Designing a minibinder against a Streptomyces DUF6197 protein

How can a small helical protein satisfy a surface that mixes oily side chains, exposed backbone and acidic groups? This site on a DUF6197 family protein from Streptomyces poses that problem. Its loops offer aromatic rings and peptide groups beside a helix lined with carboxylates, and covering any polar group means making up for the water it loses.

The target sequence is: MTNHSTGDAIAEVFRRAAEVVQTNGLNQGGFCDISVPFFSGAAFAGGRPVCTVGAMRVAVGLSPIPVNWDEPLGDADPLSDAHPLVSEAVAFLSERVHSPIVDEDIVERVADWNDREGRTADEVAAELLSAAEAVAA

The starting binder is: SRLLEWYKKNVEKAREVFLKQIEEAVEEFEDDEDKIKERLNEIKEEAEELFGGPGGDDLSEFSDLFRDMRDKHDEVLDFVDERKERRR

Structure prediction before any mutation:
């Protein structure tokens, strides 16, 4: 039976995120590059460079910046406003990337990997596409 | 944490960029109050799209940014109104 629909949906998040990063560019040190000019009405089409997690958020129609920070930043879960597919995608990717951050801190692991010196948009897109194939298998 | 510093950098850069754009609306359009208002609304909408919480709530930790933008917005429109009245 077709019980792979969740894996297929997560793979689509990865594919769209790769497209976002390749189209807009990679941002390091932040969720997106605010200095790039805005375009009304479309975060994806707006062309701002994004971090890897931000790309996955944009892939499901969310702002690249976590926007639901009702609590002190030390207590806030940056994925609390996210569609479940983004949370699962980040968790899956966090296990695949190399980072010294503990396994439980999935967003911090991906952010640390994102910020490695010399990291390029093409590298991030390749990792996202590799993750898409793995999660769909 | 890295994410905390990312967040602070994004908000700080947004404050710099958006407040400058609001000020530049007057320089670009001078006495055209309608174009200035349209530009200011466009800037506000873009900030809300990027940083808006549920419903763009003032209770979010972005409230200081939006308060500063609102204050600058009002300052600019007051400046334009004062100039127009002096010119008759």
């Amino acid at each position: 039976m077709t019980n792979h629909s969740t894996g297929d949906a997560i793979a689509e998040v990865f594919r769209r995120a790769a497209e976002v990063v390749q189209t807009n560019g990679l941002n390091q040190g932040g969720f997106c590059d605010i200095s790039v000019p805005f375009f009304s009405g479309a975060a994806f089409a707006g062309g701002r460079p994004v971090c890897t997690v931000g790309a996955m958020r944009v892939a499901v129609g969310l702002s690249p910046i976590p926007v639901n920070w009702d609590e002190p930043l030390g207590d806030a879960d940056p994925l609390s406003d996210a569609h479940p597919l983004v949370s699962e995608a980040v968790a899956f990717l966090s296990e695949r990337v190399h980072s010294p951050i503990v396994d439980e801190d999935i967003v911090e692991r991906v952010a640390d990997w994102n910020d490695r010196e010399g990291r390029t948009a093409d590298e991030v897109a390749a990792e996202l596409l590799s993750a898409a194939e793995a999660v769909a298998a | 944490s890295r994410l905390l510093e990312w967040y602070k950098k994004n908000v700080e850069k947004a404050r710099e960029v958006f407040l400058k754009q609001i000020e530049e609306a007057v320089e670009e359009f001078e006495d055209d109050e309608d174009k200035i208002k349209e530009r200011l609304n466009e800037i506000k909408e873009e900030a809300e799209e990027l940083f808006g919480g549920p419903g763009g709530d003032d209770l979010s930790e972005f409230s200081d940014l939006f308060r500063d933008m609102r204050d600058k917005h009002d300052e600019v429109l007051d400046f334009v109104d004062e100039r127009k009245e002096r010119r008759r």

Every structure here, like every gain, loss or tie, is computed rather than measured. Each variant is made from the best binder so far, called the working design, and compared with it. Replaced residues always belong to the binder, and the residues they touch belong to the target.

What happens on changing leucine 3 to arginine and asparagine 10 to tyrosine? Leu3 rests against target Phe31, Pro78, Val107 and Glu108, while Asn10 touches Ile65 and hydrogen-bonds to the backbone of Phe31 and Cys32. Predicted affinity falls sharply. The variant cannot be placed reliably, so crowding by the larger side chains is only a possible cause.

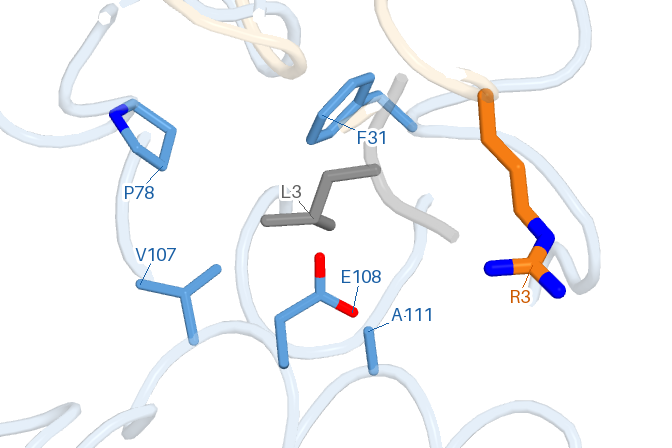
Leucine 3 to arginine, overlaid on the earlier pose near target Phe31 and Val107, with the old side chain gray, the new one orange and target residues blue. In every panel, a dashed line is a polar contact in that particular model; the description keeps to bonds found in a majority of the models.

What about asparagine 10 to aspartate, serine 60 to glycine and phenylalanine 62 to serine? Asn10 bonds to the target backbone, Ser60 has no lasting partner, and Phe62 lies against Val67 and Trp69. The variant scores about the same, and the working design stays. Binder Asp10 keeps the bond to Phe31, loses that to Cys32 and touches Ile34, while Gly60 and Ser62 make no stable contact. The ring at position 62 seems dispensable.

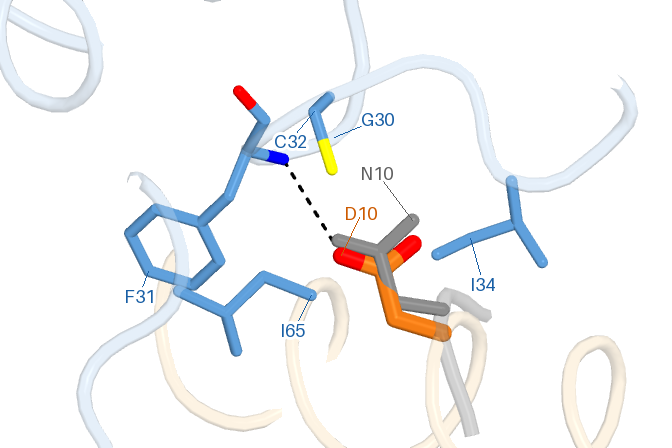
Asparagine 10 to aspartate, beside target Phe31, Cys32 and Ile34.

How does the binder fare with arginine 2 to glutamate, leucine 3 to glutamate, leucine 4 to valine and valine 17 to alanine? Arg2 forms salt bridges with target Asp112 and Asp115, Leu3 adjoins Phe31 and Glu108, Leu4 touches Leu73, and Val17 touches Ile34. The calculation strongly disfavors this variant and finds no convincing arrangement. The acidic target helix plausibly repels the new glutamates.

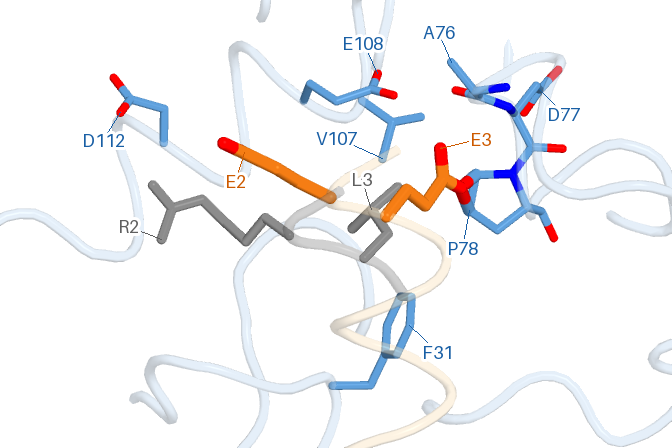
Leucine 3 and arginine 2 to glutamate, with target Asp77, Glu108 and Asp112.

What follows from leucine 3 to glycine, leucine 4 to tyrosine, lysine 13 to tyrosine and leucine 50 to asparagine? The old residues touch target Phe31 and Val107, Leu73, Ile34, and Ile65, respectively, and Leu50 also makes a backbone hydrogen bond to Ser63. The variant ranks far worse. Its placement is uncertain, though giving up these leucines together probably costs nonpolar packing.

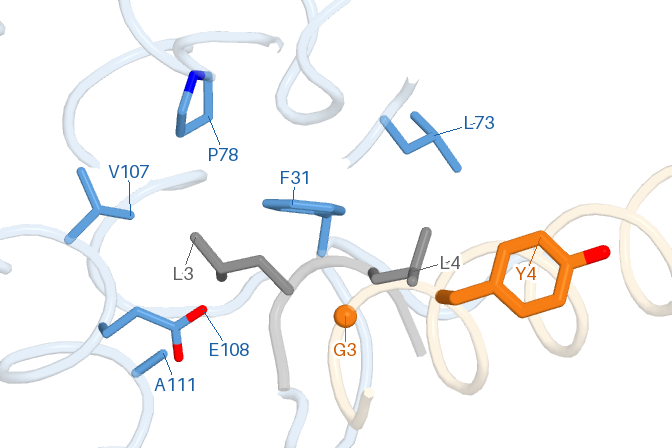
Leucine 3 to glycine and leucine 4 to tyrosine, overlaid on the earlier pose near target Phe31, Leu73 and Val107.

What is the effect of arginine 2 to tyrosine with tryptophan 6 to aspartate? Arg2 pairs with the target's aspartates, and Trp6 covers Gly29, Gly30, Phe31, Cys51 and Ala111 while hydrogen-bonding to Asp115. The variant scores far below the working design. No trustworthy pose emerges, but a small acid would be expected to leave this pocket unfilled and repel target Asp115.

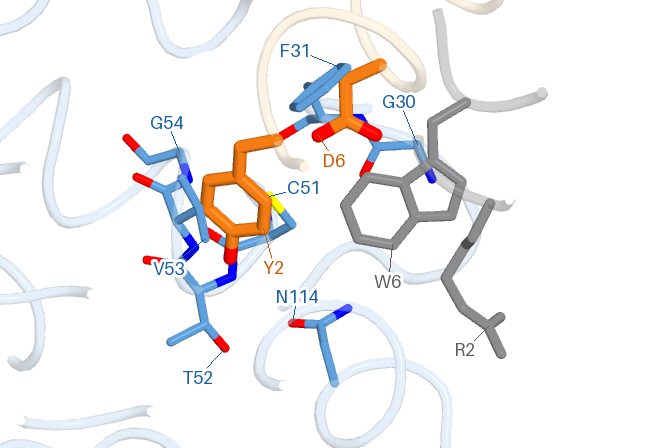
Arginine 2 to tyrosine and tryptophan 6 to aspartate, overlaid on the earlier pose near target Phe31, Cys51 and Asn114.

Where do phenylalanine 18 to isoleucine and phenylalanine 62 to serine lead? Phe18 meets target Phe38, and Phe62 meets Val67 and Trp69. Predicted affinity rises, and both replacements enter the working design. Binder Ile18 still touches Phe38, Ser62 has no regular partner, and binder Gln21 now reaches Pro37 and hydrogen-bonds to the Phe38 backbone. Binder Trp6 switches its hydrogen bond from Asp115 to the Gly29 backbone. Since Ser62 also appeared in the tied variant, isoleucine may be helping the target loop settle, although it is not tested alone.

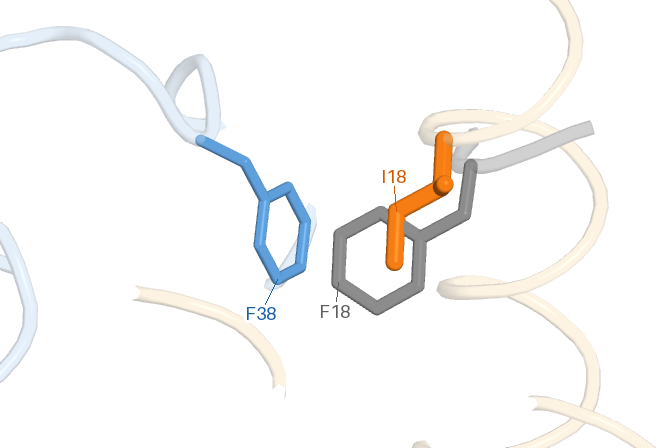
Phenylalanine 18 to isoleucine, beside target Phe38.

How do serine 1 to arginine and phenylalanine 51 to leucine compare? Ser1 only grazes target Asp75 and Glu108, while Phe51 leans on Ile65. This variant ranks worse. Binder Arg1 gains a backbone hydrogen bond to Glu108 and Leu51 still touches Ile65, so the contacts do not explain the loss.

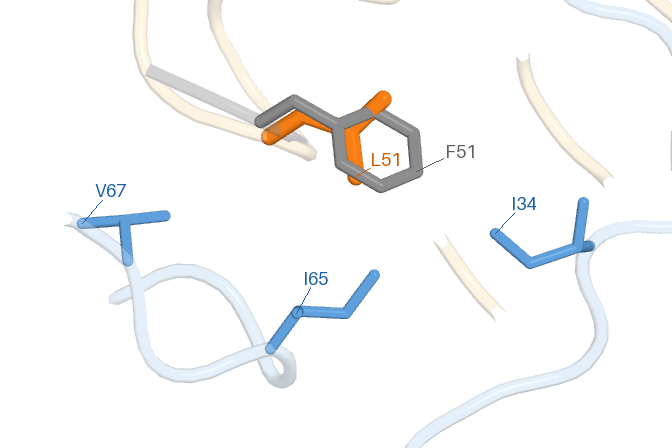
Phenylalanine 51 to leucine, with target Ile34, Ile65 and Val67.

What comes of tryptophan 6 to tyrosine, glutamate 49 to arginine and aspartate 58 to phenylalanine? Trp6 occupies the pocket by target Phe31, Glu49 brushes Ala45 and Ser63, and Asp58 has no consistent contact. The calculation favors the variant, and all three replacements are carried forward. Binder Tyr6 keeps the pocket contacts and hydrogen-bonds to Asp115 instead of Gly29, while Phe58 reaches Asn68. These interactions may outweigh placing binder Arg49 near the similarly charged target Arg48, but the credit cannot be divided.

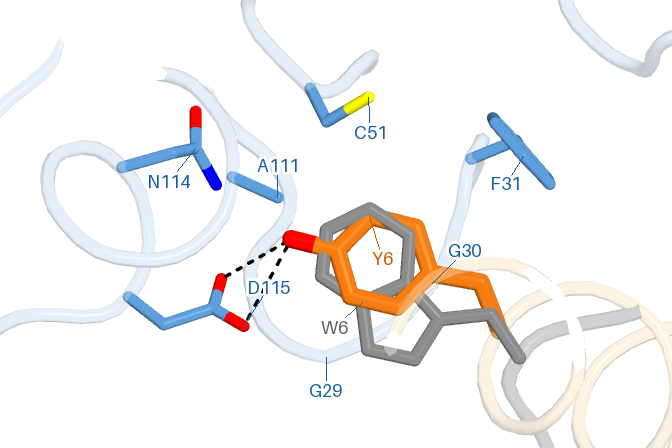
Tryptophan 6 to tyrosine, among target Gly29, Phe31, Cys51 and Asp115.

What if the replacements are serine 1 to arginine, tyrosine 6 to glycine, isoleucine 43 to threonine and glutamate 46 to glutamine? Ser1 skims target Glu108, Tyr6 fills its pocket, Ile43 touches Phe38 and Phe39, and Glu46 forms a salt bridge with Arg48. Predicted affinity falls. The binder shifts, its Gly6 and Thr43 scarcely reach the target, and Gln46 lacks the salt bridge. Lost packing and charge pairing probably outweigh the new backbone bond from binder Arg1 to Glu108.

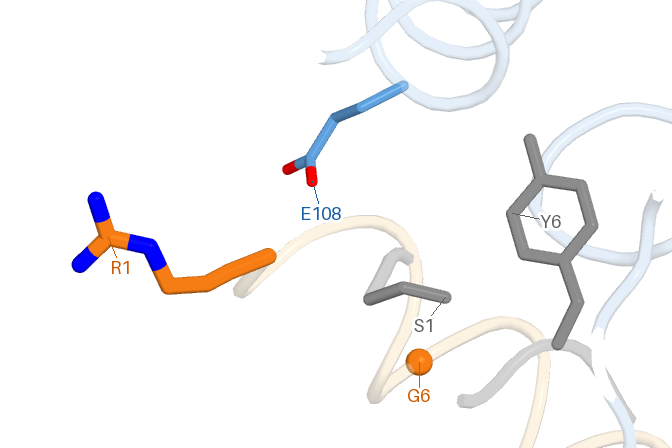
Tyrosine 6 to glycine and serine 1 to arginine, with target Glu108 and the old binder overlaid on the new pose.

How does the design respond to glutamine 21 to serine, isoleucine 43 to methionine and alanine 47 to leucine? Gln21 bonds to the backbone of target Phe38 and touches Pro37 and Phe39, Ile43 meets both phenylalanines, and Ala47 meets Phe38. The variant scores below the working design. Binder Ser21 loses hold of the loop, Met43 keeps only Phe38, and Leu47 hardly meets it. Serine is probably too short to stand in for glutamine, though the other replacements may contribute.

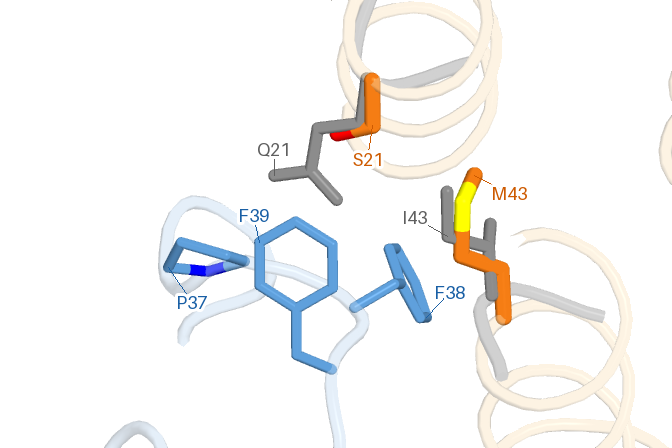
Glutamine 21 to serine and isoleucine 43 to methionine, by target Pro37, Phe38 and Phe39.

What results from asparagine 10 to aspartate with isoleucine 18 to tyrosine? Asn10 bonds to the backbone of target Phe31 and Cys32, and Ile18 sits against Phe38. The pair is disfavored by the calculation. Binder Asp10 loses the Cys32 bond, Tyr18 retains Phe38, and binder Phe58 and Leu59 part from Asn68 and Trp69. Aspartate was tolerated earlier, so a bulky ring at position 18 may be the larger problem.

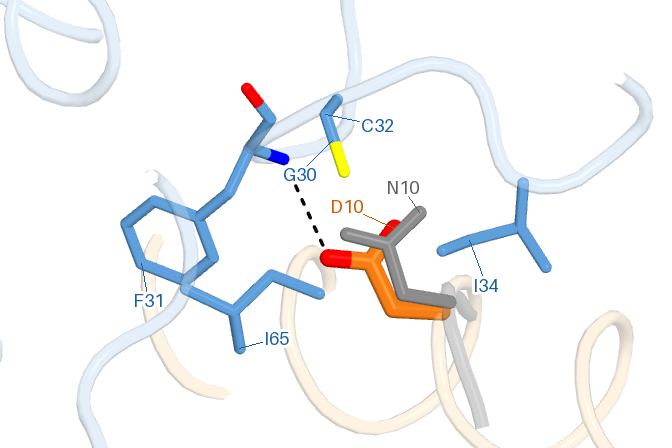
Asparagine 10 to aspartate, with target Phe31, Cys32 and Ile65.

What do tyrosine 7 to serine, glutamate 42 to leucine and arginine 49 to glutamine do? Tyr7 contacts target Ile65 and Trp69, Glu42 contacts Phe39, and Arg49 lies near Arg48. The variant ranks worse. Binder Gln49 removes the like-charge pairing and touches Phe44, and Leu42 keeps Phe39, but Ser7 no longer reaches Ile65. Losing the ring may cost more than easing the repulsion gains.

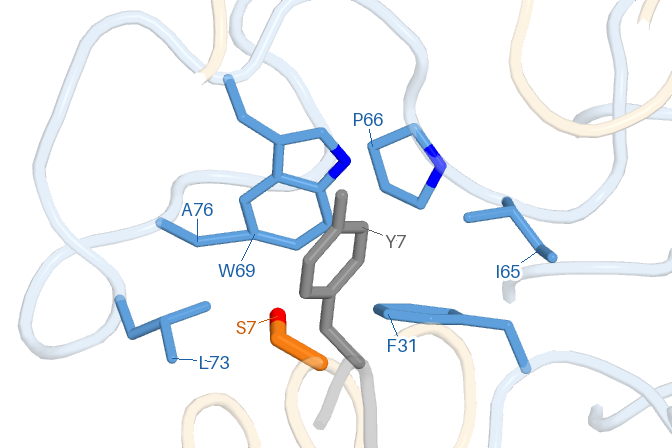
Tyrosine 7 to serine, near target Ile65 and Trp69.

How do leucine 3 to methionine and phenylalanine 51 to asparagine turn out? Leu3 touches target Phe31, Pro78 and Val107, and Phe51 spans Ile34 and Ile65. Predicted affinity falls steeply. Binder Met3 keeps the same partners, whereas Asn51 leaves both isoleucines for Trp69. A polar amide facing that oily patch is the likelier cause.

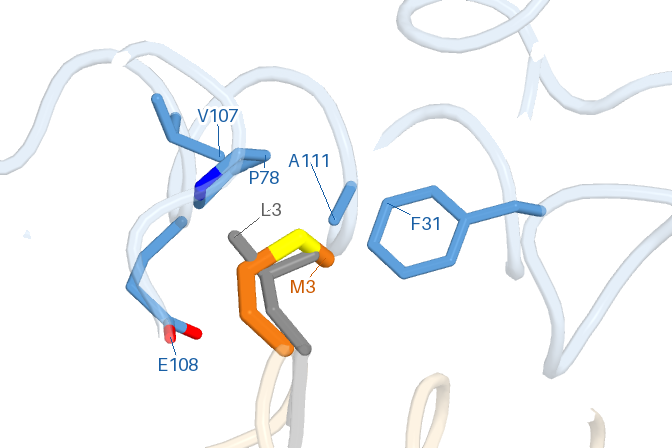
Leucine 3 to methionine, among target Phe31, Pro78 and Val107.

Where do tyrosine 6 to phenylalanine and alanine 47 to leucine leave the binder? Tyr6 reaches from target Gly29, Gly30 and Phe31 to Cys51, Ala111 and its hydrogen-bond partner Asp115, while Ala47 rests on Phe38. The variant scores below the working design. Binder Phe6 keeps only the glycines and Phe31, Leu47 still meets Phe38, and binder Phe58 loses Asn68. The tyrosine hydroxyl probably helps seat the ring, although the added bulk at position 47 may share the blame.

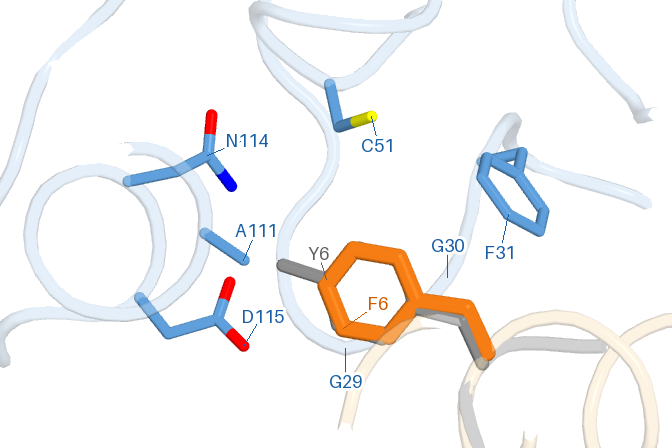
Tyrosine 6 to phenylalanine, with target Phe31, Cys51, Ala111 and Asp115.

What happens with lysine 9 to arginine, arginine 49 to lysine, phenylalanine 51 to valine and glycine 56 to arginine? Lys9 grazes target Gly29, Arg49 neighbors Arg48, Phe51 covers the isoleucines, and Gly56 brushes Val67 and Asn68. The variant ranks far worse, with no dependable pose. Shrinking position 51 and putting a bulky residue in a loop glycine's place are both plausible causes.

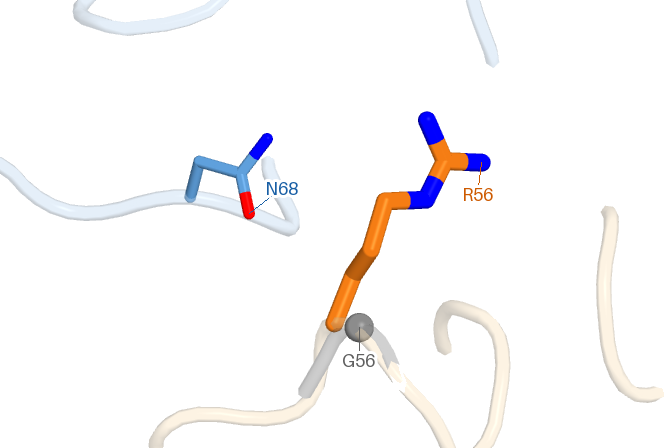
Glycine 56 to arginine, overlaid on the earlier pose near target Asn68.

What of isoleucine 18 to valine, glutamate 42 to methionine, alanine 47 to phenylalanine and phenylalanine 51 to valine? Ile18 and Ala47 touch target Phe38, Glu42 touches Phe39, and Phe51 lies across Ile34 and Ile65. The calculation disfavors this set. Binder Val18, Met42 and Phe47 keep the old partners, but Val51 merely skims Val67. Valine seems too small to cover the isoleucines.

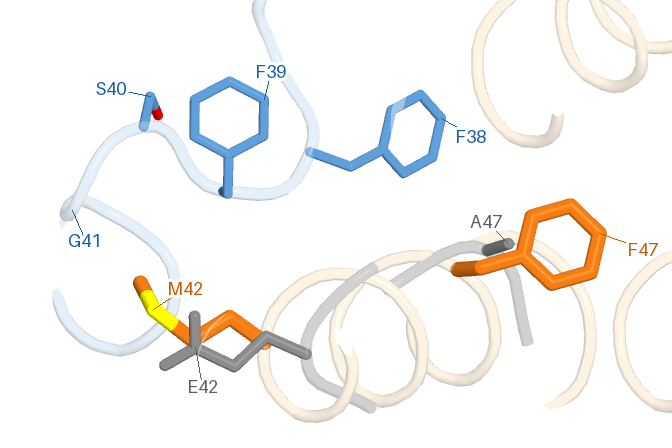
Glutamate 42 to methionine and alanine 47 to phenylalanine, beside target Phe38 and Phe39.

How do arginine 2 to isoleucine, leucine 3 to lysine, asparagine 10 to aspartate and isoleucine 43 to methionine fare? Arg2 pairs with target Asp112 and Asp115, Leu3 touches Phe31, Pro78 and Val107, Asn10 bonds to the Phe31 and Cys32 backbone, and Ile43 meets Phe38 and Phe39. Predicted affinity rises, and all four join the working design. Binder Ile2 gives up the salt bridges but lies against Glu108, Ala111 and Asp112. Lys3 forms a salt bridge with Asp77, touches Leu79 and Val107, and adds a backbone hydrogen bond to Glu108. Asp10 keeps the Phe31 bond, and Met43 keeps both phenylalanines. Lysine may supply packing and charge pairing together, but no replacement is isolated, and the earlier loss with arginine at position 3 suggests that shape or neighbors also matter.

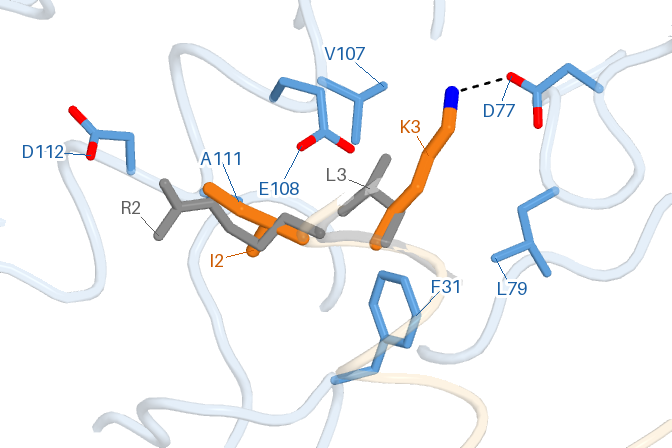
Arginine 2 to isoleucine and leucine 3 to lysine, with target Asp77, Leu79, Val107, Glu108 and Asp112.

This last variant is the best overall, ranking far better than the starting binder, and its interface is predicted with confidence.

The final sequence is: SIKLEYYKKDVEKAREVILKQIEEAVEEFEDDEDKIKERLNEMKEEAERLFGGPGGDFLSESSDLFRDMRDKHDEVLDFVDERKERRR

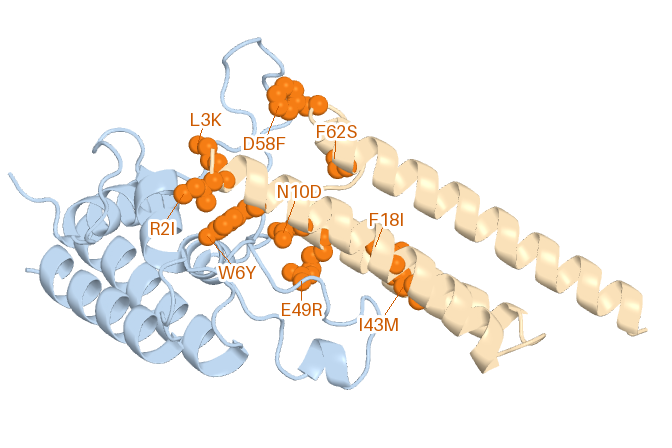
The final complex, with the target pale blue, the binder pale orange and side chains that differ from the start as orange spheres.

The predictions favor a binder whose first helix places tyrosine at position 6, with its ring by target Phe31 and its hydroxyl near Asn114 and Asp115. Around it they favor isoleucine at 2 against the acidic helix together with lysine at 3 reaching target Asp77, and asparagine or aspartate at 10 bonding to the Phe31 backbone. Target Phe38 and Phe39 are best served by binder isoleucine at 18, glutamine at 21, isoleucine or methionine at 43 and alanine at 47. Binder rings at 7 and 51 cover target Ile65, and glutamate at 46 pairs with target Arg48. The disfavored variants suggest avoiding acids at 2, 3 and 6, glycine at 3 or 6, tyrosine at 10 or 18, bulk at 47, and smaller side chains at 7, 21 and 51, though each of these lessons is inferred from replacements made in combination.